# Mutating an antibody Fv against a phosphopantetheine-binding protein

The target is a phosphopantetheine-binding protein: MSLVDEVSALWGEYLDGCEVGADDDFFALGGNSLIGIQIIDRVSQDYGVELSVRAFYLAQTPARVAELIARGRALP

The starting Fv, numbered sequentially along each chain: VH: QVQLVQSGAEVKKPGSSVKVSCKASGYTFTKYQIHWVRQAPGQGLEWMGWIIPRNGKTQYNEKFKGRVTITADKSTSTAYMELSSLRSEDTAVYYCARGENLSFYWGQGTTVTVSS VL: DIQMTQSPSSLSASVGDRVTITCKASQNIDILLAWYQQKPGKAPKSLISSADILQSGVPSRFSGSGSGTDFTLTISSLQPEDFATYFCQQFALDPITFGQGTKVEIK

In silico complex, binder last:
Amino acid sequence: MSLVDEVSALWGEYLDGCEVGADDDFFALGGNSLIGIQIIDRVSQDYGVELSVRAFYLAQTPARVAELIARGRALP
Amino acid sequence: QVQLVQSGAEVKKPGSSVKVSCKASGYTFTKYQIHWVRQAPGQGLEWMGWIIPRNGKTQYNEKFKGRVTITADKSTSTAYMELSSLRSEDTAVYYCARGENLSFYWGQGTTVTVSS
Amino acid sequence: DIQMTQSPSSLSASVGDRVTITCKASQNIDILLAWYQQKPGKAPKSLISSADILQSGVPSRFSGSGSGTDFTLTISSLQPEDFATYFCQQFALDPITFGQGTKVEIK
């Protein structure tokens, strides 16, 4: 399971089981600031990466968030 | 190019219902929320609710809960808003809007007039 | 619910003036704010998303700034076609809410 698939599944958990594709927009599928903060916290727990709120909101899609997670894991 | 084309103006009596349509084109209908927003004459904008066309999930402003129903037909790329038990204070222009990330793209508006 | 308060409610300015409109949220909305222009009898038009991102086809004299609770829309050199009502909108939490509007009149 790719990191993109994992992030898509994570989004689905918080979007009431919605099928989420790699390029689907978080807000377009019913995301909001509360859900966004919950996902950021979950990313910290599951991947050890602290995403900024601004970076998360502007990334918009699972594919772009997966890039942010991969980049954060590569840093010391 | 993105278009949201709404049905024509309506004149309604108190106690009746109105159903406004919003036909989308120029984008993948199932990728974006459709919102409904109204504007009474000389007033600000008031959010009524949204639908996710992909799965039919809706959220409504509590002010309208019980009177508003939002639906979507994926086969025609059309969203609908039905407001029941109409009152004179429901006289407004009703807009559909595509909920793009952090912004709305608006339909042209539908005037609904409620008068005795 | 998140209240959005705009200031001023109206203003009059001359062509070429710098115009500043503010929007205050009742709680932190981070960058989840949009600005719209609405001319009489017309639907709102998106100017700014994400507090400071200029939308395609919008003249560069428009700009947005701010985060958290305090946001500003600026028109650097007002033009005759800019007379309109301007609204902010938070996109952070349902119910979606709008500022009450700022009417800009050109002399």

All structures here are predictions, and each binding outcome is computed from them rather than measured.

## 1. What does VL Asp30Glu do to the interface?

The mutation is predicted to be tolerated, with little change, and the parent stays. In CDR-L1, VL Asp30 rests against Val53 and Tyr57 on a target helix. Glutamate keeps the charge and both contacts, so its extra methylene appears to add nothing.

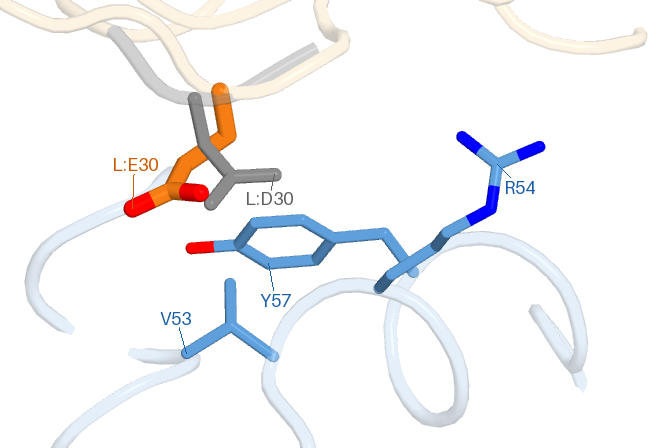
VL Asp30Glu, with the old side chain in gray, the new one in orange, and target Val53, Arg54 and Tyr57 in blue. Dashes in these pictures mark polar contacts in a single prediction; the text counts only contacts that most of the models share.

## 2. How does the VL Leu32Met mutant fare?

It is predicted to bind far worse and is dropped. VL Leu32, also in CDR-L1, lies against the rings of target Phe27 and Tyr57. The mutant cannot be placed reliably on the target, so its contacts are unknown. Methionine is hydrophobic too, which suggests that these rings favor leucine's particular shape.

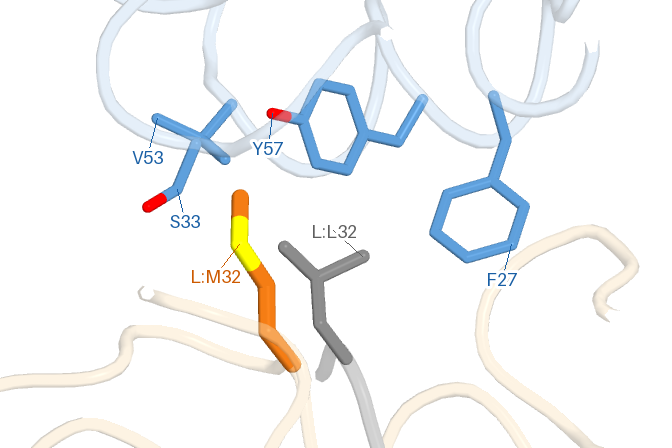
VL Leu32Met beside target Phe27, Ser33, Val53 and Tyr57.

## 3. What follows from VH Tyr32Arg?

The modelled interface deteriorates, and tyrosine is kept. This CDR-H1 residue covers target Ala28 in the parent, while the mutant has no dependable binding position. A flexible, charged arginine is plausibly a poorer partner for alanine's methyl group than a flat ring is.

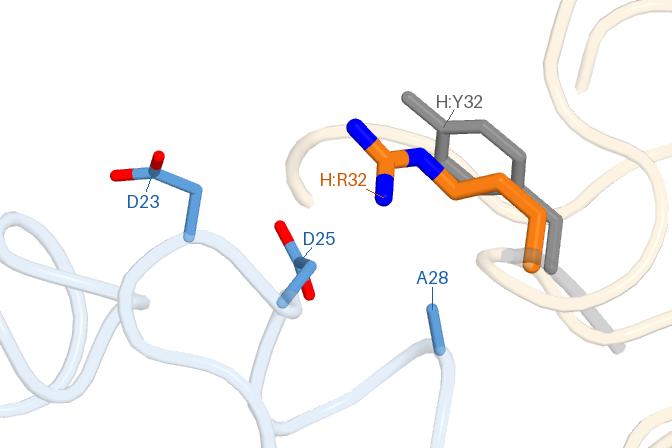
VH Tyr32Arg near target Asp23, Asp25 and Ala28.

## 4. What happens when VL Asp30Glu, Phe91Thr and Leu93Thr are combined?

The set is predicted to be severely damaging and is discarded. In the parent's CDR-L3, Phe91 meets target Phe27, and Leu93 meets target Asn32 and Leu34. The mutant's placement is uncertain. Since VL Asp30Glu is tolerated alone, the hydrophobic surface lost with the smaller threonines is the likelier cause, though neither can be singled out.

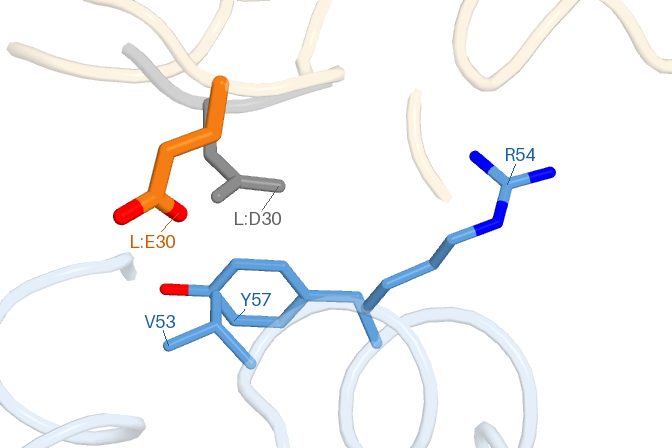
VL Asp30Glu, one of the three mutations, with target Val53, Arg54 and Tyr57.

## 5. What is the effect of VH Phe29Lys?

The modelled interface improves greatly, and this mutant becomes the parent. VH Phe29 in CDR-H1 has no consistent target contact, and lysine only grazes target Asp24.

The larger changes are nearby. VH Lys31 gains a hydrogen bond to the backbone of target Glu19, while VH Tyr32 settles against target Asp24 and bonds to the backbone of Asp25. In exchange, VH Arg54 loses its bond to target Glu19, and VH Gln33 and Ile52 lose their packing against target Ala28 and Leu29, respectively. The benefit seems indirect: lysine may reseat CDR-H1 while adding positive charge beside an acidic target loop.

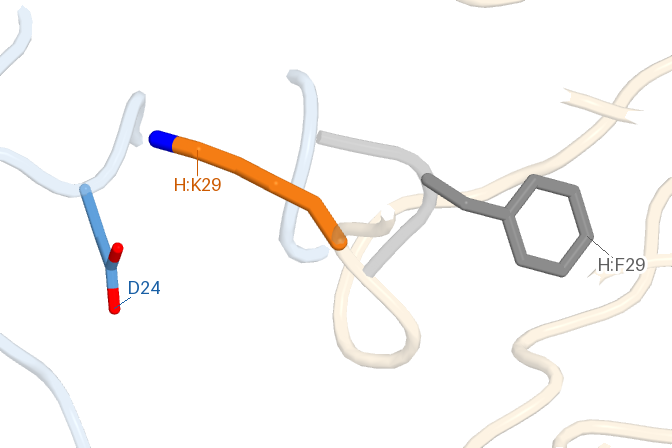
VH Phe29Lys next to target Asp24.

## 6. How does VL Leu32Ile compare with the parent?

This mutant is predicted to bind worse, so leucine remains. VL Leu32 now contacts target Phe27, Ser33 and Tyr57. Isoleucine keeps the two rings but misses Ser33, and VH Asn101 loses a hydrogen bond to target Gln60. As with methionine, shape seems to matter, since isoleucine differs from leucine only in where it branches.

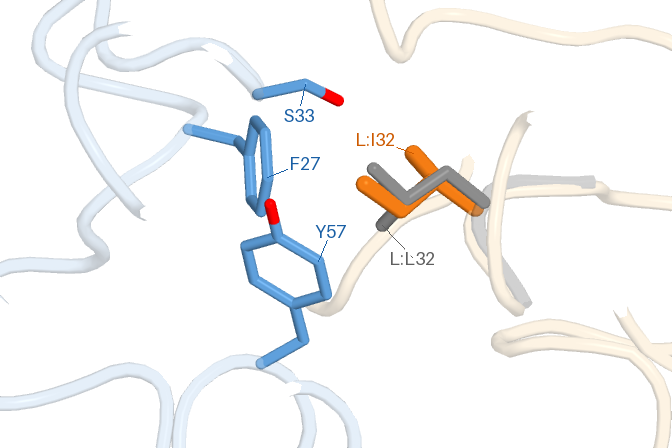
VL Leu32Ile among target Phe27, Ser33 and Tyr57.

## 7. What comes of VH Leu102Val?

Predicted binding is about the same, and the parent is retained. The shorter valine in CDR-H3 still reaches target Phe27. VH Tyr32 gains a hydrogen bond to target Asp24 but loses packing against Asp25, and VH Glu100 comes up against that same Asp25, bringing like charges together. These shifts may cancel out.

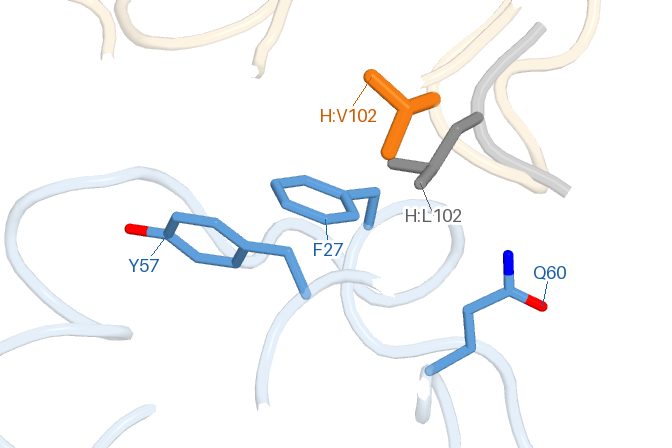
VH Leu102Val with target Phe27, Tyr57 and Gln60.

## 8. How does the interface respond to VL Ala92Gly?

The modelled interface holds roughly steady, and the parent stays. In CDR-L3, VL Ala92 uses its backbone to hydrogen-bond to both the backbone and the side chain of target Ser33. Glycine keeps the bond between backbones, suggesting that the methyl group matters little.

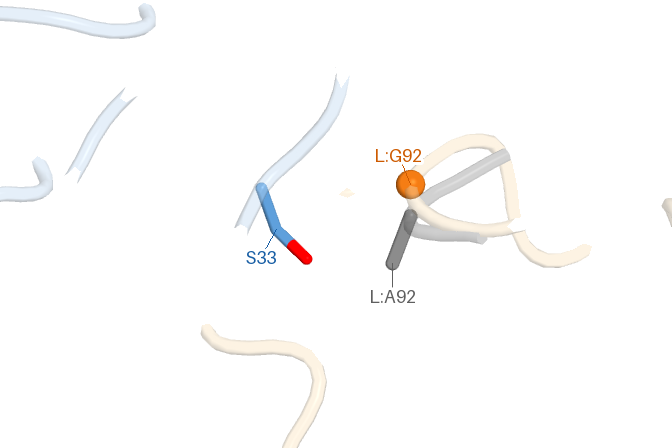
VL Ala92Gly beside target Ser33.

## 9. What do VH Asn101Glu, VL Leu32His and VL Phe91Asn do together?

They are predicted to be highly damaging, and none is kept. In the parent, VH Asn101 hydrogen-bonds to target Asp25 and Gln60, VL Leu32 contacts target Phe27, Ser33 and Tyr57, and VL Phe91 brushes target Phe27. No trustworthy arrangement emerges for the mutant. An acid near Asp25 and polar groups near Phe27 could both be costly, but their effects cannot be separated.

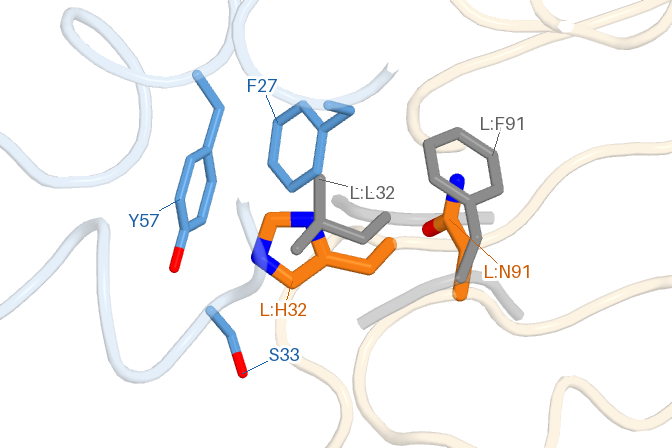
VL Leu32His and Phe91Asn, with the mutant overlaid on the parent's pose, near target Phe27, Ser33 and Tyr57.

## 10. What does VL Ser50Lys change?

The mutant is predicted to bind better and takes over as parent. Serine in CDR-L2 only skims target Leu58, whereas the longer lysine lies along target Gln60 and hydrogen-bonds to it. Target Arg54 also gains a salt bridge with VL Asp30 and a hydrogen bond with framework residue VL Ser67. Both lysine's reach and these indirect gains probably contribute.

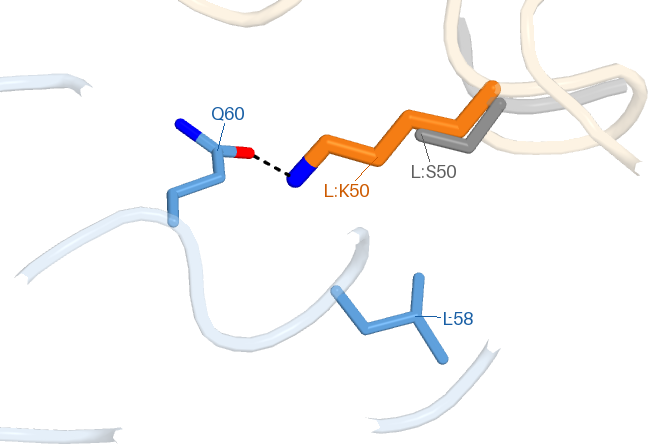
VL Ser50Lys with target Leu58 and Gln60.

## 11. How do VL Phe91Leu, Ala92Gly and Ile96Gln fare as a set?

The set is predicted to be advantageous, and all three CDR-L3 mutations are carried forward. The contacts do not explain why. VL residue 91 still touches target Phe27 only lightly, residue 92 keeps its backbone bonds to target Ser33, and residue 96 has no lasting target contact either way. Ala92Gly alone is neutral on an earlier parent, and no single mutation can take the credit.

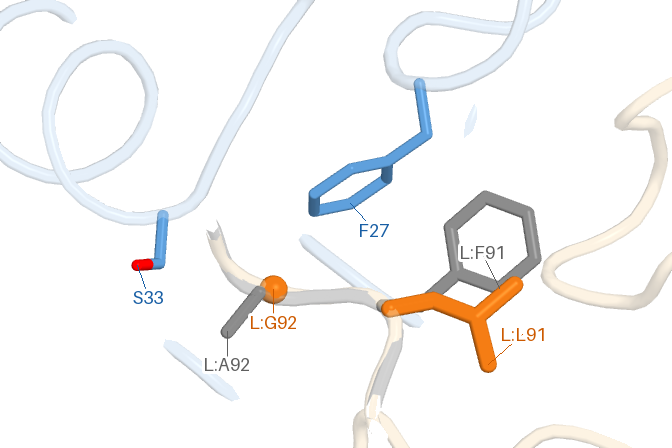
VL Ala92Gly and Phe91Leu near target Phe27 and Ser33.

## 12. What happens with VH Gly99Arg?

The modelled interface deteriorates sharply, and glycine stays. This CDR-H3 position goes from a glancing contact with target Ala28 to packing against target Phe27, and VH Lys31 and Gln33 gain contacts too. However, VH Tyr32 loses its bond to the backbone of target Asp25 and its packing against Asp25 and Ala28. The added bulk may displace the tyrosine, at a cost the new contacts do not repay.

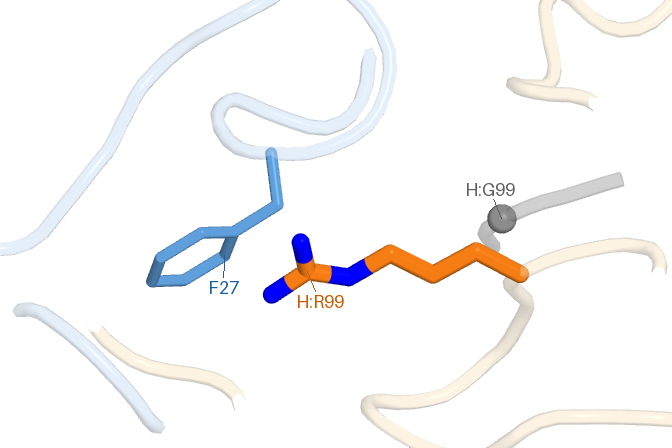
VH Gly99Arg beside target Phe27.

## 13. Where does VH Lys31Ser leave the design?

It is predicted to bind much worse, so the parent stands. VH Lys31 forms a salt bridge with target Asp24 and a hydrogen bond to the backbone of Glu19. Serine, short and uncharged, makes neither and only brushes target Asp24, Ala28 and Leu29. Although VH Gln33 and Trp50 gain contacts, VH Tyr32 again loses its hold on target Asp25 and Ala28. Lysine thus appears to anchor CDR-H1 on the acidic loop.

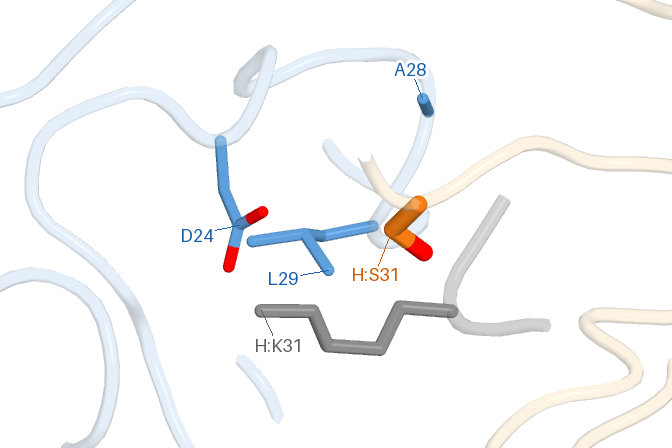
VH Lys31Ser, with the parent overlaid on the mutant's pose, near target Asp24, Ala28 and Leu29.

## 14. What is the result of VH Asn101Gly?

The mutation is predicted to be tolerated but brings no clear gain, and it is not adopted. In this parent, VH Asn101 in CDR-H3 hydrogen-bonds to target Asp25 through its own backbone. Glycine does the same, which probably explains why the side chain can be spared.

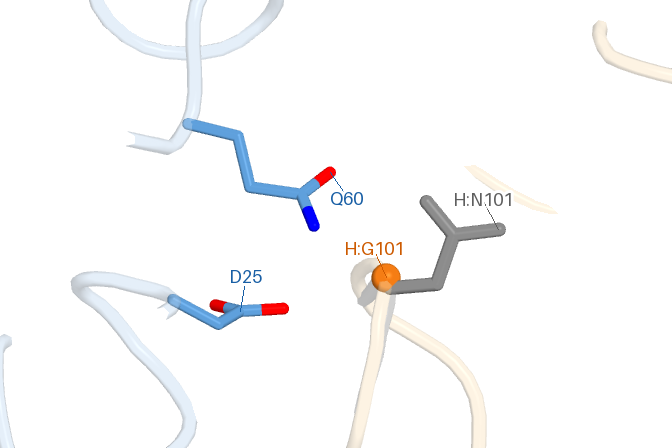
VH Asn101Gly with target Asp25 and Gln60.

## 15. How does a mutant with VH Leu102Val, VL Asp30Gln and VL Leu91Tyr compare?

It is predicted to bind far worse and is set aside. VH Val102 leaves target Phe27 and just reaches Gln60, while VL Tyr91 now sits against Phe27. VL Gln30 keeps its packing and hydrogen-bonds to target Tyr57, but it lacks the salt bridge to target Arg54, which also loses its bond to VL Ser67. New CDR-L2 contacts with target Arg54 and Leu58 evidently do not compensate. Valine alone is tolerated on an earlier parent, so the lost charge, crowding around Phe27 or both may be responsible.

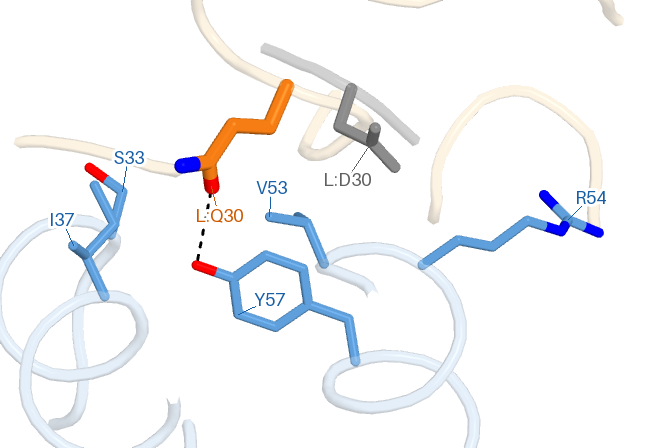
VL Asp30Gln, one of the three mutations, with target Ser33, Ile37, Val53, Arg54 and Tyr57.

## 16. What does VH Tyr32Arg do in the present parent?

Here it is predicted to be severely damaging, and tyrosine remains. VH Tyr32 now spreads over target Asp24, Asp25, Ala28 and Leu29 and bonds to the backbone of Asp25. Arginine retains only the Ala28 contact, while VH Ile52 picks up target Leu29. Even beside acidic residues, positive charge seems no substitute for the ring's fit.

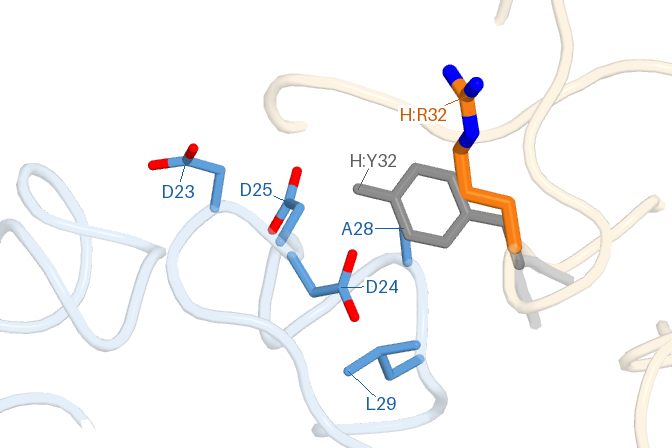
VH Tyr32Arg among target Asp23, Asp24, Asp25, Ala28 and Leu29.

## 17. What comes of combining VH Lys31Leu, VH Gly99Leu and VL Ile31Tyr?

The modelled interface deteriorates, and the parent is kept. VH Leu31 trades lysine's salt bridge and hydrogen bond for packing against target Asp24, Ala28 and Leu29, and VH Leu99 reaches target Phe27. VL Tyr31 keeps target Arg54 but loses isoleucine's contacts with Tyr57 and Leu58. VH Gln33 and Trp50 gain contacts as VH Tyr32 lets go of target Asp25 and Ala28. This echoes the single mutants at VH 31 and 99, although the blame cannot be assigned to one mutation.

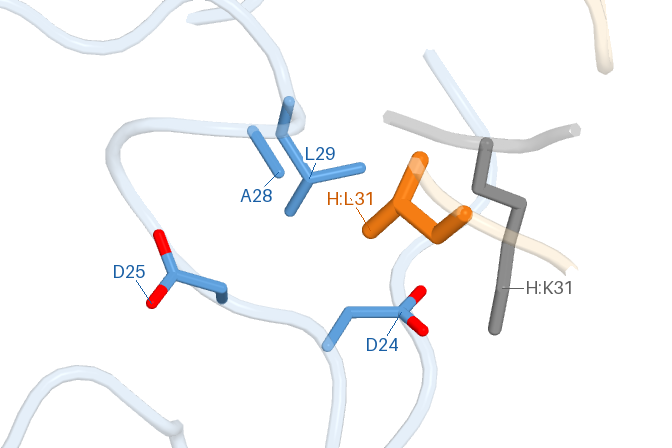
VH Lys31Leu, with the parent overlaid on the mutant's pose, near target Asp24, Asp25, Ala28 and Leu29.

## Which design comes out best?

The best is mutant 11, which is predicted to bind far better than the starting Fv and has a confidently modelled interface. It carries VH Phe29Lys and VL Ser50Lys, Phe91Leu, Ala92Gly and Ile96Gln.

Its sequence: VH: QVQLVQSGAEVKKPGSSVKVSCKASGYTKTKYQIHWVRQAPGQGLEWMGWIIPRNGKTQYNEKFKGRVTITADKSTSTAYMELSSLRSEDTAVYYCARGENLSFYWGQGTTVTVSS VL: DIQMTQSPSSLSASVGDRVTITCKASQNIDILLAWYQQKPGKAPKSLISKADILQSGVPSRFSGSGSGTDFTLTISSLQPEDFATYFCQQLGLDPQTFGQGTKVEIK

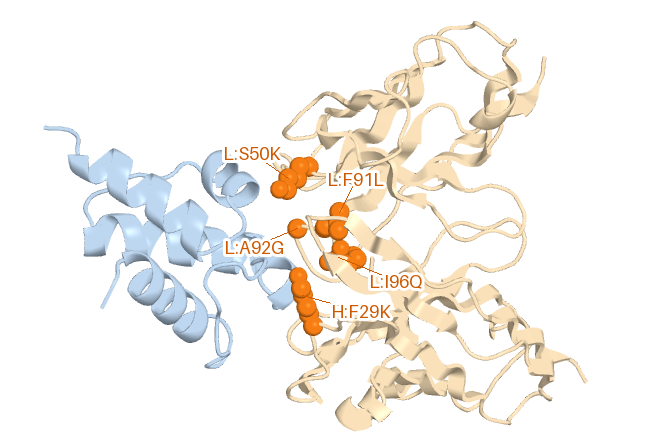
The final complex, with the target in pale blue, the binder in pale orange and side chains that differ from the start as orange spheres.

## What does this target want from a binder?

Along the target's acidic loop, the predictions favor lysines and a well-seated aromatic ring. VH Lys31 pairs with target Asp24, VH Lys57 pairs with target Asp16, and VH Lys29 seems to help indirectly. VH Tyr32 covers target Asp24, Asp25, Ala28 and Leu29, and glycine at VH 99 appears to leave it room.

Around target Phe27 and Tyr57, they favor closely fitting aliphatic side chains: leucine at VL 32, with VL Ile31 and VH Leu102 alongside, the last tolerating valine as a single mutation. Polar partners border this patch, with an acid at VL 30 near target Arg54 and lysine at VL 50 reaching target Gln60. VL 92 and VH 101 bond through their backbones and accept glycine. Leucines at VL 91 and 93 belong to the best design, though neither position is tested alone.

The predictions disfavor arginine at VH 32, removal of VH Lys31, bulk at VH 99 and even conservative replacements of VL Leu32. Combinations that put polar groups at VL 91 also fare poorly. Above all, they favor keeping VH Tyr32 in place over gaining new contacts around it.